Design review of a minibinder against a Leptospira GNAT acetyltransferase

A tryptophan set in a serine-rich loop is the most distinctive residue of this site on the target, a GNAT family acetyltransferase from Leptospira. The site also takes in strands that mix hydrophobic and charged side chains, and a loop bearing two tyrosines.

The target sequence is: MGPGKKNDLPQGWRIVQPEDLQTLIQMEKTVFGKSSWSNYSIQSHIESHPAWIKEEVGYVFYMDLNDFSELLRIGILPGKRKKGEAKNILHTLCDLFPKVILEVSNSNYSAISLYSKLGFLESGRRKSYYGPGEDAILMEKVR

The starting binder, 64 residues long, is: MDAFEVLKEKAKKRNFYLERIVSDSGTTWYYLKHKDPRIPPKRYNASPSPEKALAAIEKEIAAN

Folding the sequences together gives this model.
């Protein structure tokens, strides 16, 4: 075995560049529709915080907060789901930081299931954060 | 009345949730989130200058 390697990004995934802005705007619209971040929010994020993209597949927005990371957004285009892409890229994120946190609606059962399979555990709740009866579930994975 | 609590009330009037959170390593973070889930949250390191962090938060609240 050669020297130890940090996990590289999975095949096809790369660091977002400023030129990716329009592509990310379109992907966000395709994945989230009316729940999309604004163009300004996407631009502001990629100017100040890390992001990953796999062309024609998906993207990830996260924050590097030194001793932990916060996953802000993950989008996988329709037709590219259920092929392990989200699992692979989130596994990579979890390998880079001793702790990763996120927030998810209590009604988003498929996302909660994915995060649980990756080893995330519920760490708290923000009651009615998304609206009446719709809590934000705080989840974290500690390595 | 401290500056964080004043800003927290100002944030609330503009539909922002502002919290002060200490990480496992002892780093104090300010967490700022608008009630609209389409607006991403922000975190501000209180170190080395809480005053600069609070000023940046005030600018963010005013811009939205």
């Amino acid at each position: 075995m050669g020297p130890g390697k940090k996990n590289d990004l999975p095949q096809g995934w790369r660091i977002v560049q400023p030129e990716d802005l329009q592509t990310l705007i379109q992907m966000e619209k395709t994945v989230f529709g009316k729940s999309s971040w604004s163009n300004y929010s996407i631009q502001s994020h990629i100017e100040s915080h890390p992001a990953w993209i796999k062309e024609e597949v998906g993207y990830v927005f996260y924050m590097d907060l030194n001793d932990f990371s916060e996953l802000l957004r993950i989008g996988i285009l329709p037709g590219k789901r259920k092929k392990g892409e989200a699992k692979n890229i989130l596994h990579t994120l979890c390998d880079l930081f001793p702790k990763v946190i996120l927030e998810v609606s209590n009604s988003n059962y498929s996302a909660i299931s994915l995060y649980s399979k990756l080893g995330f555990l519920e760490s708290g709740r923000r009651k009615s954060y998304y609206g009446p009866g719709e809590d934000a579930i705080l989840m974290e994975k500690v390595r | 009345m401290d500056a964080f609590e004043v800003l927290k009330e100002k944030a609330k009037k503009r539909n922002f949730y502002l919290e002060r959170i200490v990480s496992d390593s002892g780093t104090t973070w300010y967490y700022l989130k608008h009630k609209d889930p389409r607006i991403p949250p922000k975190r501000y390191n209180a170190s080395p200058s809480p005053e600069k962090a609070l000023a940046a938060i005030e600018k963010e609240i005013a811009a939205n």

All structures here are computed, and every verdict on binding is a prediction drawn from them rather than a measurement. Each mutant is made from the running best binder and compared with it.

The first mutation, R38M, replaces a binder loop arginine that rests against target Ser35 and Ser36. When it is applied, binding is predicted to weaken. Methionine keeps both contacts, and binder Tyr31 and Lys33 even gain some, so the contacts do not explain the loss. The missing positive charge may matter.

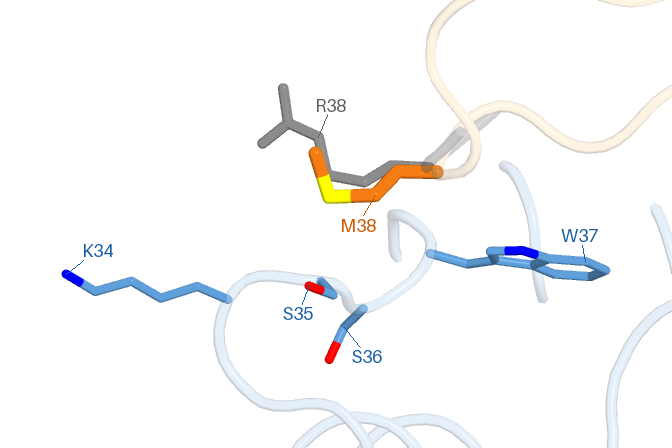
R38M beside target Lys34, Ser35, Ser36 and Trp37, with the old side chain gray, the new one orange and target residues blue. Dashes in these pictures mark polar contacts in a single prediction; only those that persist from model to model count as bonds in the text.

W29Y changes a tryptophan on the binder's second strand that lies against target Leu65 and Phe68. Basically, it pushes predicted binding downward. The mutant cannot be placed reliably on the target, so its contacts are unknown. Tyrosine's smaller, more polar ring probably covers this hydrophobic pair less well.

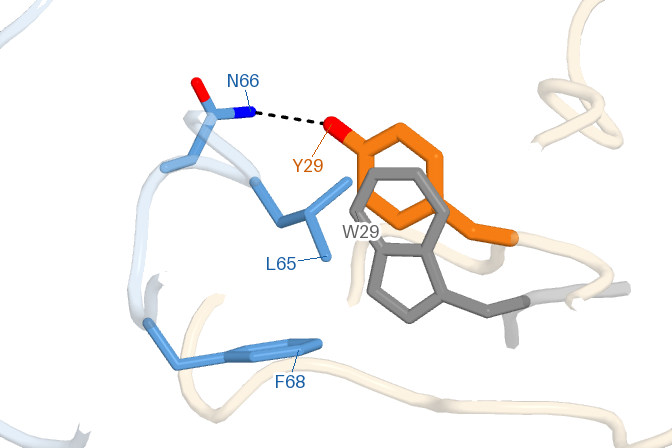
W29Y with target Leu65, Asn66 and Phe68.

D24P alters a binder loop aspartate that only grazes target Asp67. With this mutation, modelled binding holds about steady, and it is not carried forward. Proline meets target Asp67, Phe68 and Lys99, while binder Ile21 reaches target Phe68 and binder Lys33 forms a salt bridge to target Glu103. These additions bring no evident benefit.

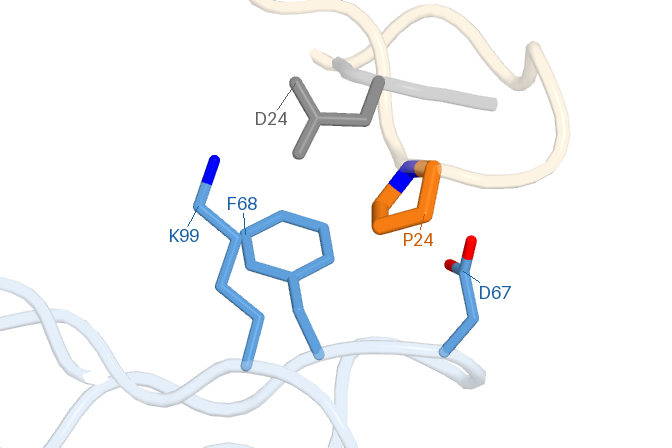
D24P with target Asp67, Phe68 and Lys99.

E19Y replaces a glutamate on the binder's first strand that forms a salt bridge with target Arg126. Assessed against the target, this mutant is predicted to bind less strongly than the running best. No dependable bound structure emerges, but a neutral tyrosine cannot preserve the charge pair, which is the likely cost.

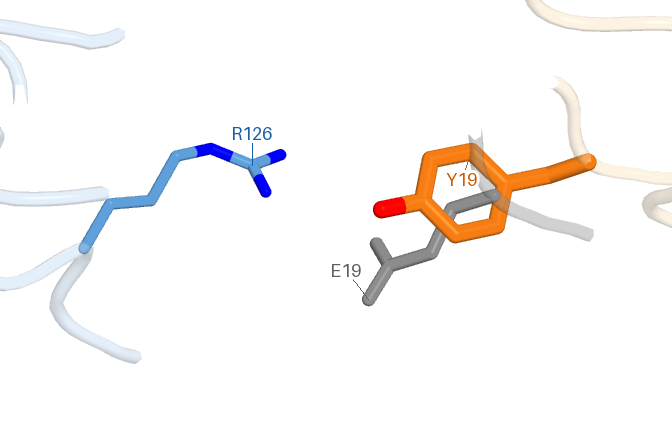
E19Y with target Arg126.

P40A trims a binder loop proline that sits against target Trp37 and Ser41. As for binding, the mutant is expected to roughly match the running best, which keeps its proline. Alanine still touches Trp37, and its backbone hydrogen-bonds to Ser41. Binder Arg38 and Lys42 add hydrogen bonds to target Ser38 and Ser44, respectively. Another small residue can apparently stand in for the ring.

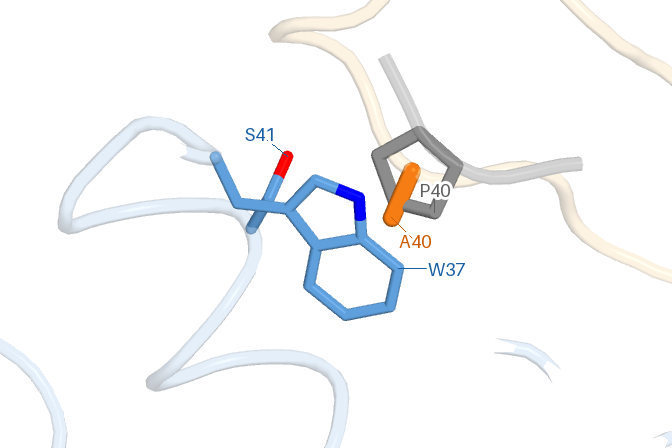
P40A with target Trp37 and Ser41.

The next mutant combines E19D, D24S and K42V. Beforehand, binder Glu19 pairs with target Arg126, binder Asp24 brushes target Asp67, and Lys42 on the binder's third strand has no lasting partner. The combined change hurts predicted binding and leaves the binder's placement uncertain. Aspartate may be too short to reach Arg126 well, though no single mutation can be blamed.

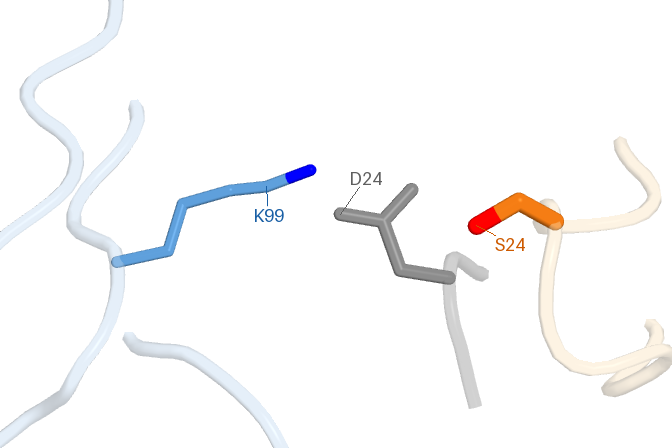
D24S, one of this mutant's three mutations, with target Lys99.

Y31H changes a tyrosine on the binder's second strand that hydrogen-bonds to target Glu103. When it is applied, binding is expected to strengthen, and this mutant becomes the running best. Histidine itself only skims target Glu70. However, binder Lys33 now lies against target Glu103 in a salt bridge, and binder Lys35 meets target Tyr129. The gain may come through these neighbours, although the same bridge appears with D24P to no advantage.

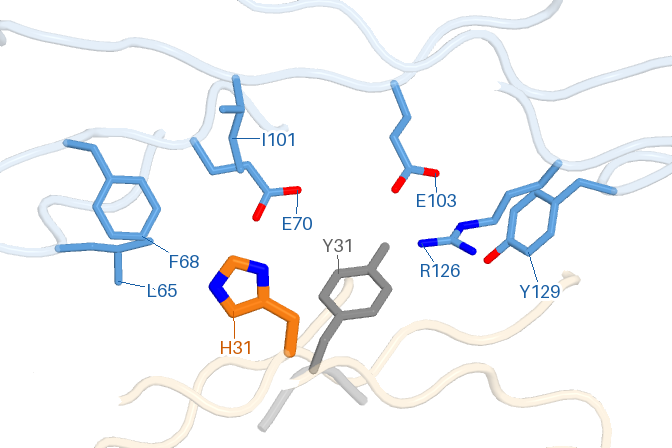
Y31H with target Leu65, Phe68, Glu70, Ile101, Glu103, Arg126 and Tyr129.

P37V replaces a binder loop proline in contact with target Tyr130. With valine there, computed binding weakens. Valine touches the same tyrosine, so the contacts offer no explanation. Proline's restricted backbone may help shape the loop in this version of the binder.

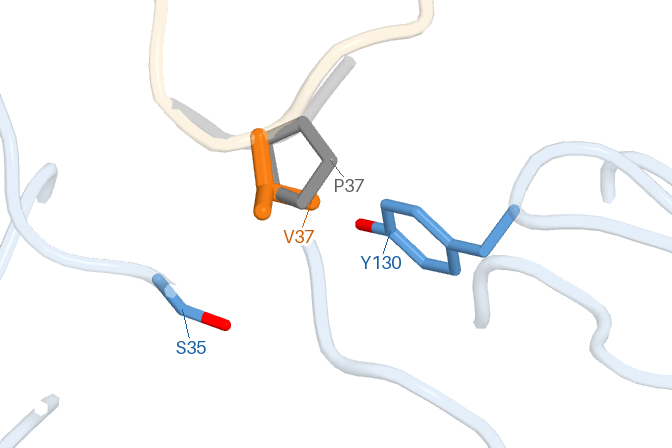
P37V with target Ser35 and Tyr130.

P40R returns to the binder proline beside target Trp37 and Ser41. Set against the running best, this mutant is predicted to bind far less strongly. Modelling yields no trustworthy arrangement of the complex. Since alanine is tolerated, the likely trouble is arginine's bulk or charge more than the loss of proline.

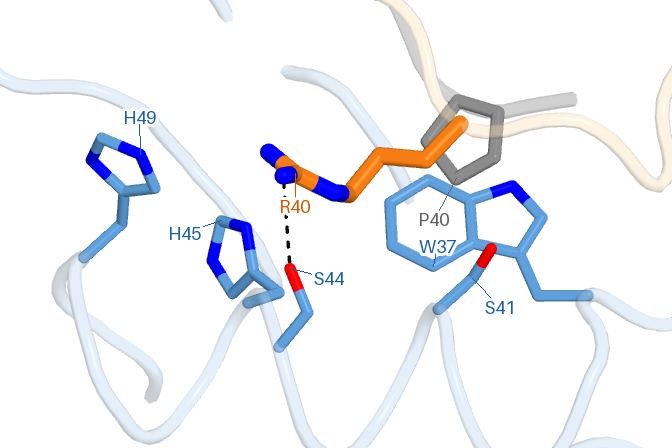
P40R with target Trp37, Ser41, Ser44, His45 and His49.

K33S shortens the lysine on the binder's second strand that lies along target Glu103 and Tyr129 and pairs with the glutamate's charge. On this binder, the prediction is much looser binding. Serine hydrogen-bonds to Tyr129, and binder His31 gains a hydrogen bond to target Glu70, but position 33 no longer reaches Glu103. Lysine probably suits this spot because its long chain can lie against an aromatic ring while carrying a positive charge toward the acid.

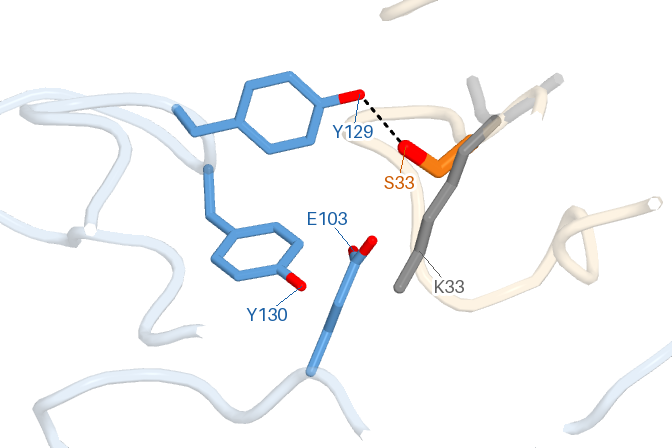
K33S with target Glu103, Tyr129 and Tyr130.

R38N puts a short, neutral amide in place of the binder arginine touching target Ser35 and Ser36. Here the expectation is looser binding. Asparagine keeps only Ser35, while binder Tyr17 loses its contact with target Arg126 and binder Lys35 comes away from target Tyr129. As with methionine, the lost charge is a plausible cause, perhaps compounded by a shift in the loop.

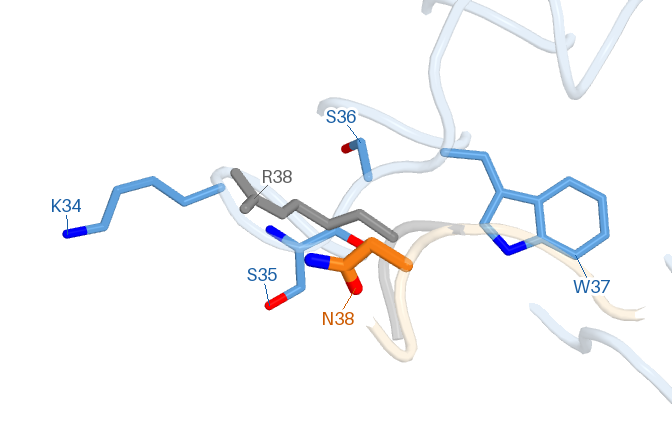
R38N with target Lys34, Ser35, Ser36 and Trp37.

R43W replaces an arginine on the binder's third strand that lies over target Met63 and Leu65 and forms a salt bridge with target Glu70. The change helps predicted binding greatly and is carried forward. Tryptophan contacts all three residues, extends to target Phe68 and Ile101, and hydrogen-bonds to Glu70, as binder His31 now does too. The indole probably fits because its broad face covers a largely hydrophobic patch while its NH still gives the glutamate a partner.

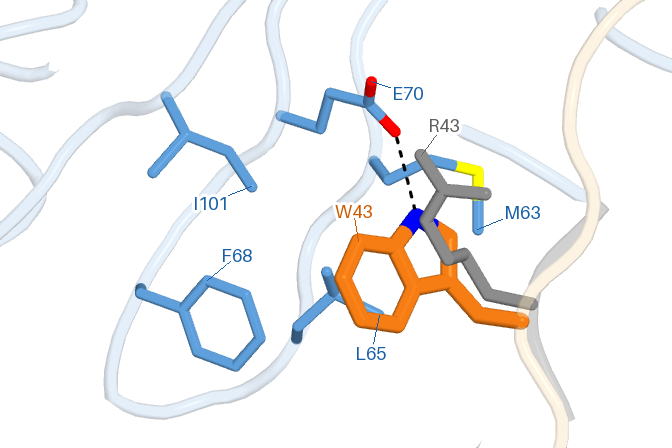
R43W with target Met63, Leu65, Phe68, Glu70 and Ile101.

R38K exchanges the binder arginine at target Ser35 and Ser36 for another basic residue. When it is applied, modelled binding persists essentially unchanged, and arginine stays. Lysine touches only Ser35, just as asparagine does, yet escapes the penalty. Across the three substitutions, positive charge seems to matter more than contact with Ser36, although no salt bridge is seen from this position.

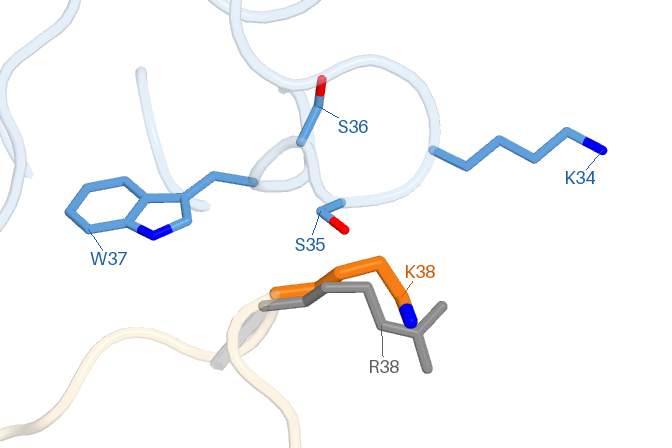
R38K with target Lys34, Ser35, Ser36 and Trp37.

Y17I, H31Y and P37V come together. Tyr17 on the binder's first strand rests on target Arg126 and Tyr129, binder His31 hydrogen-bonds to target Glu70, and binder Pro37 now makes only glancing contact with target Ser35, Trp37, Arg73 and Tyr130. Basically, the trio pushes predicted binding upward, and all three enter the running best.

Ile17 keeps its predecessor's partners, the restored Tyr31 hydrogen-bonds to both target Glu70 and Glu103, and Val37 settles against target Ser35 and Tyr130. Credit cannot be assigned to any one mutation. Because the earlier single mutants favor histidine at 31 and proline at 37, either those preferences depend on the surroundings, which now include binder Trp43, or Ile17 outweighs them.

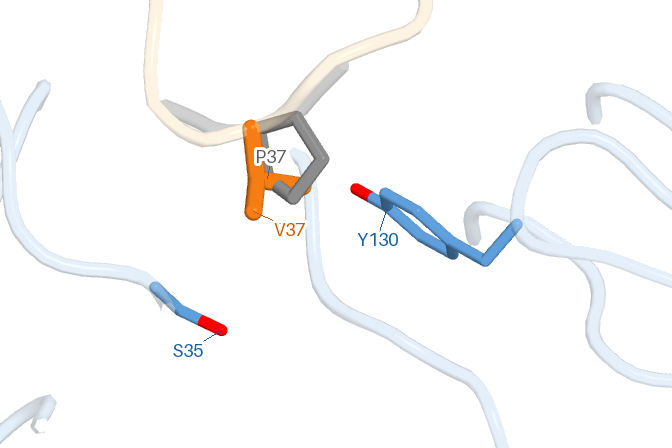
P37V, one of this mutant's three mutations, with target Ser35 and Tyr130.

P40M puts a long, flexible side chain where the binder proline meets target Trp37 and Ser41. With this mutation, computed binding weakens. Methionine keeps both partners, but binder Arg38 slips off target Ser36. Taken with alanine and arginine, this suggests that there is little room here, even for an uncharged residue.

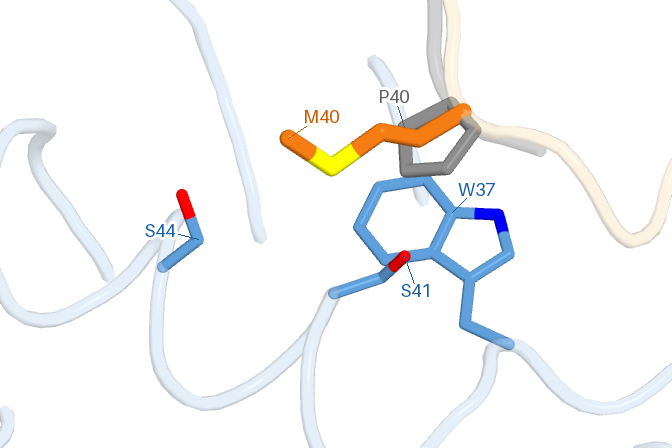
P40M with target Trp37, Ser41 and Ser44.

Another mutant combines S23P, Y31A and P41R. Ser23 on the binder's first strand hydrogen-bonds to target Asp67 and touches target Phe68, binder Tyr31 links target Glu70 and Glu103, and Pro41 in the binder's loop sits on target Leu72. Assessed against the target, this mutant is predicted to bind far less strongly than the running best.

Pro23 keeps Phe68 but loses the hydrogen bond, and Ala31 makes no stable contact. Arg41 gives up Leu72 and forms salt bridges with both glutamates, but it also approaches the positive charge of target Arg126. Binder Lys33 loses its packing against target Glu103. Lost hydrogen bonds, repulsion and a proline within a strand could all contribute, and their effects cannot be separated.

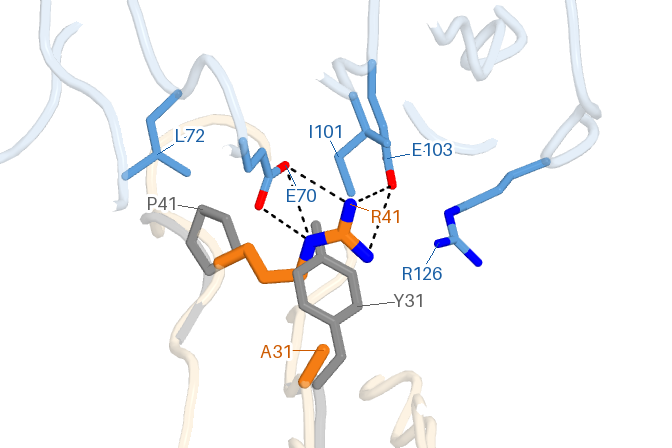
P41R and Y31A with target Glu70, Leu72, Ile101, Glu103 and Arg126.

The overall best design is the one produced by Y17I, H31Y and P37V. Since position 31 returns to tyrosine, it differs from the start by Y17I, P37V and R43W. It is predicted to bind far better than the starting binder, and its interface is modelled with confidence.

Its sequence is: MDAFEVLKEKAKKRNFILERIVSDSGTTWYYLKHKDVRIPPKWYNASPSPEKALAAIEKEIAAN

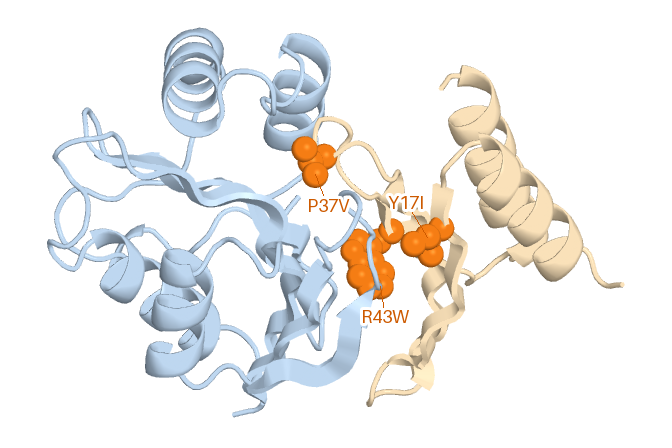
The whole final complex, with the target pale blue, the binder pale orange and the side chains changed by Y17I, P37V and R43W as orange spheres.

The predictions favor large aromatic side chains over the target's hydrophobic patch of Met63, Leu65, Phe68 and Ile101. Binder Trp43 gives the clearest gain and also hydrogen-bonds to target Glu70, while binder Trp29 does better than tyrosine. Around this patch, they favor matched polar partners on the binder: glutamate at 19 for target Arg126, a long, basic lysine at 33 for target Glu103 and Tyr129, and a hydrogen-bonding ring at 31 near target Glu70 and Glu103. The best design also has Ile17 against target Arg126 and Tyr129, Ser23 and Ser25 at target Asp67, and Pro41 on target Leu72, though none of these is tested alone.

In the binder loop facing target Ser35 through Ser41, the predictions favor a positive residue at 38 and a small one at 40. The choice at 37, like that at 31, is best judged in combination with the rest of the design. They argue against neutral residues at 38, bulk at 40, shortening Lys33, shrinking Trp29 and replacing Glu19, and they suggest caution about bringing a new positive charge close to target Arg126.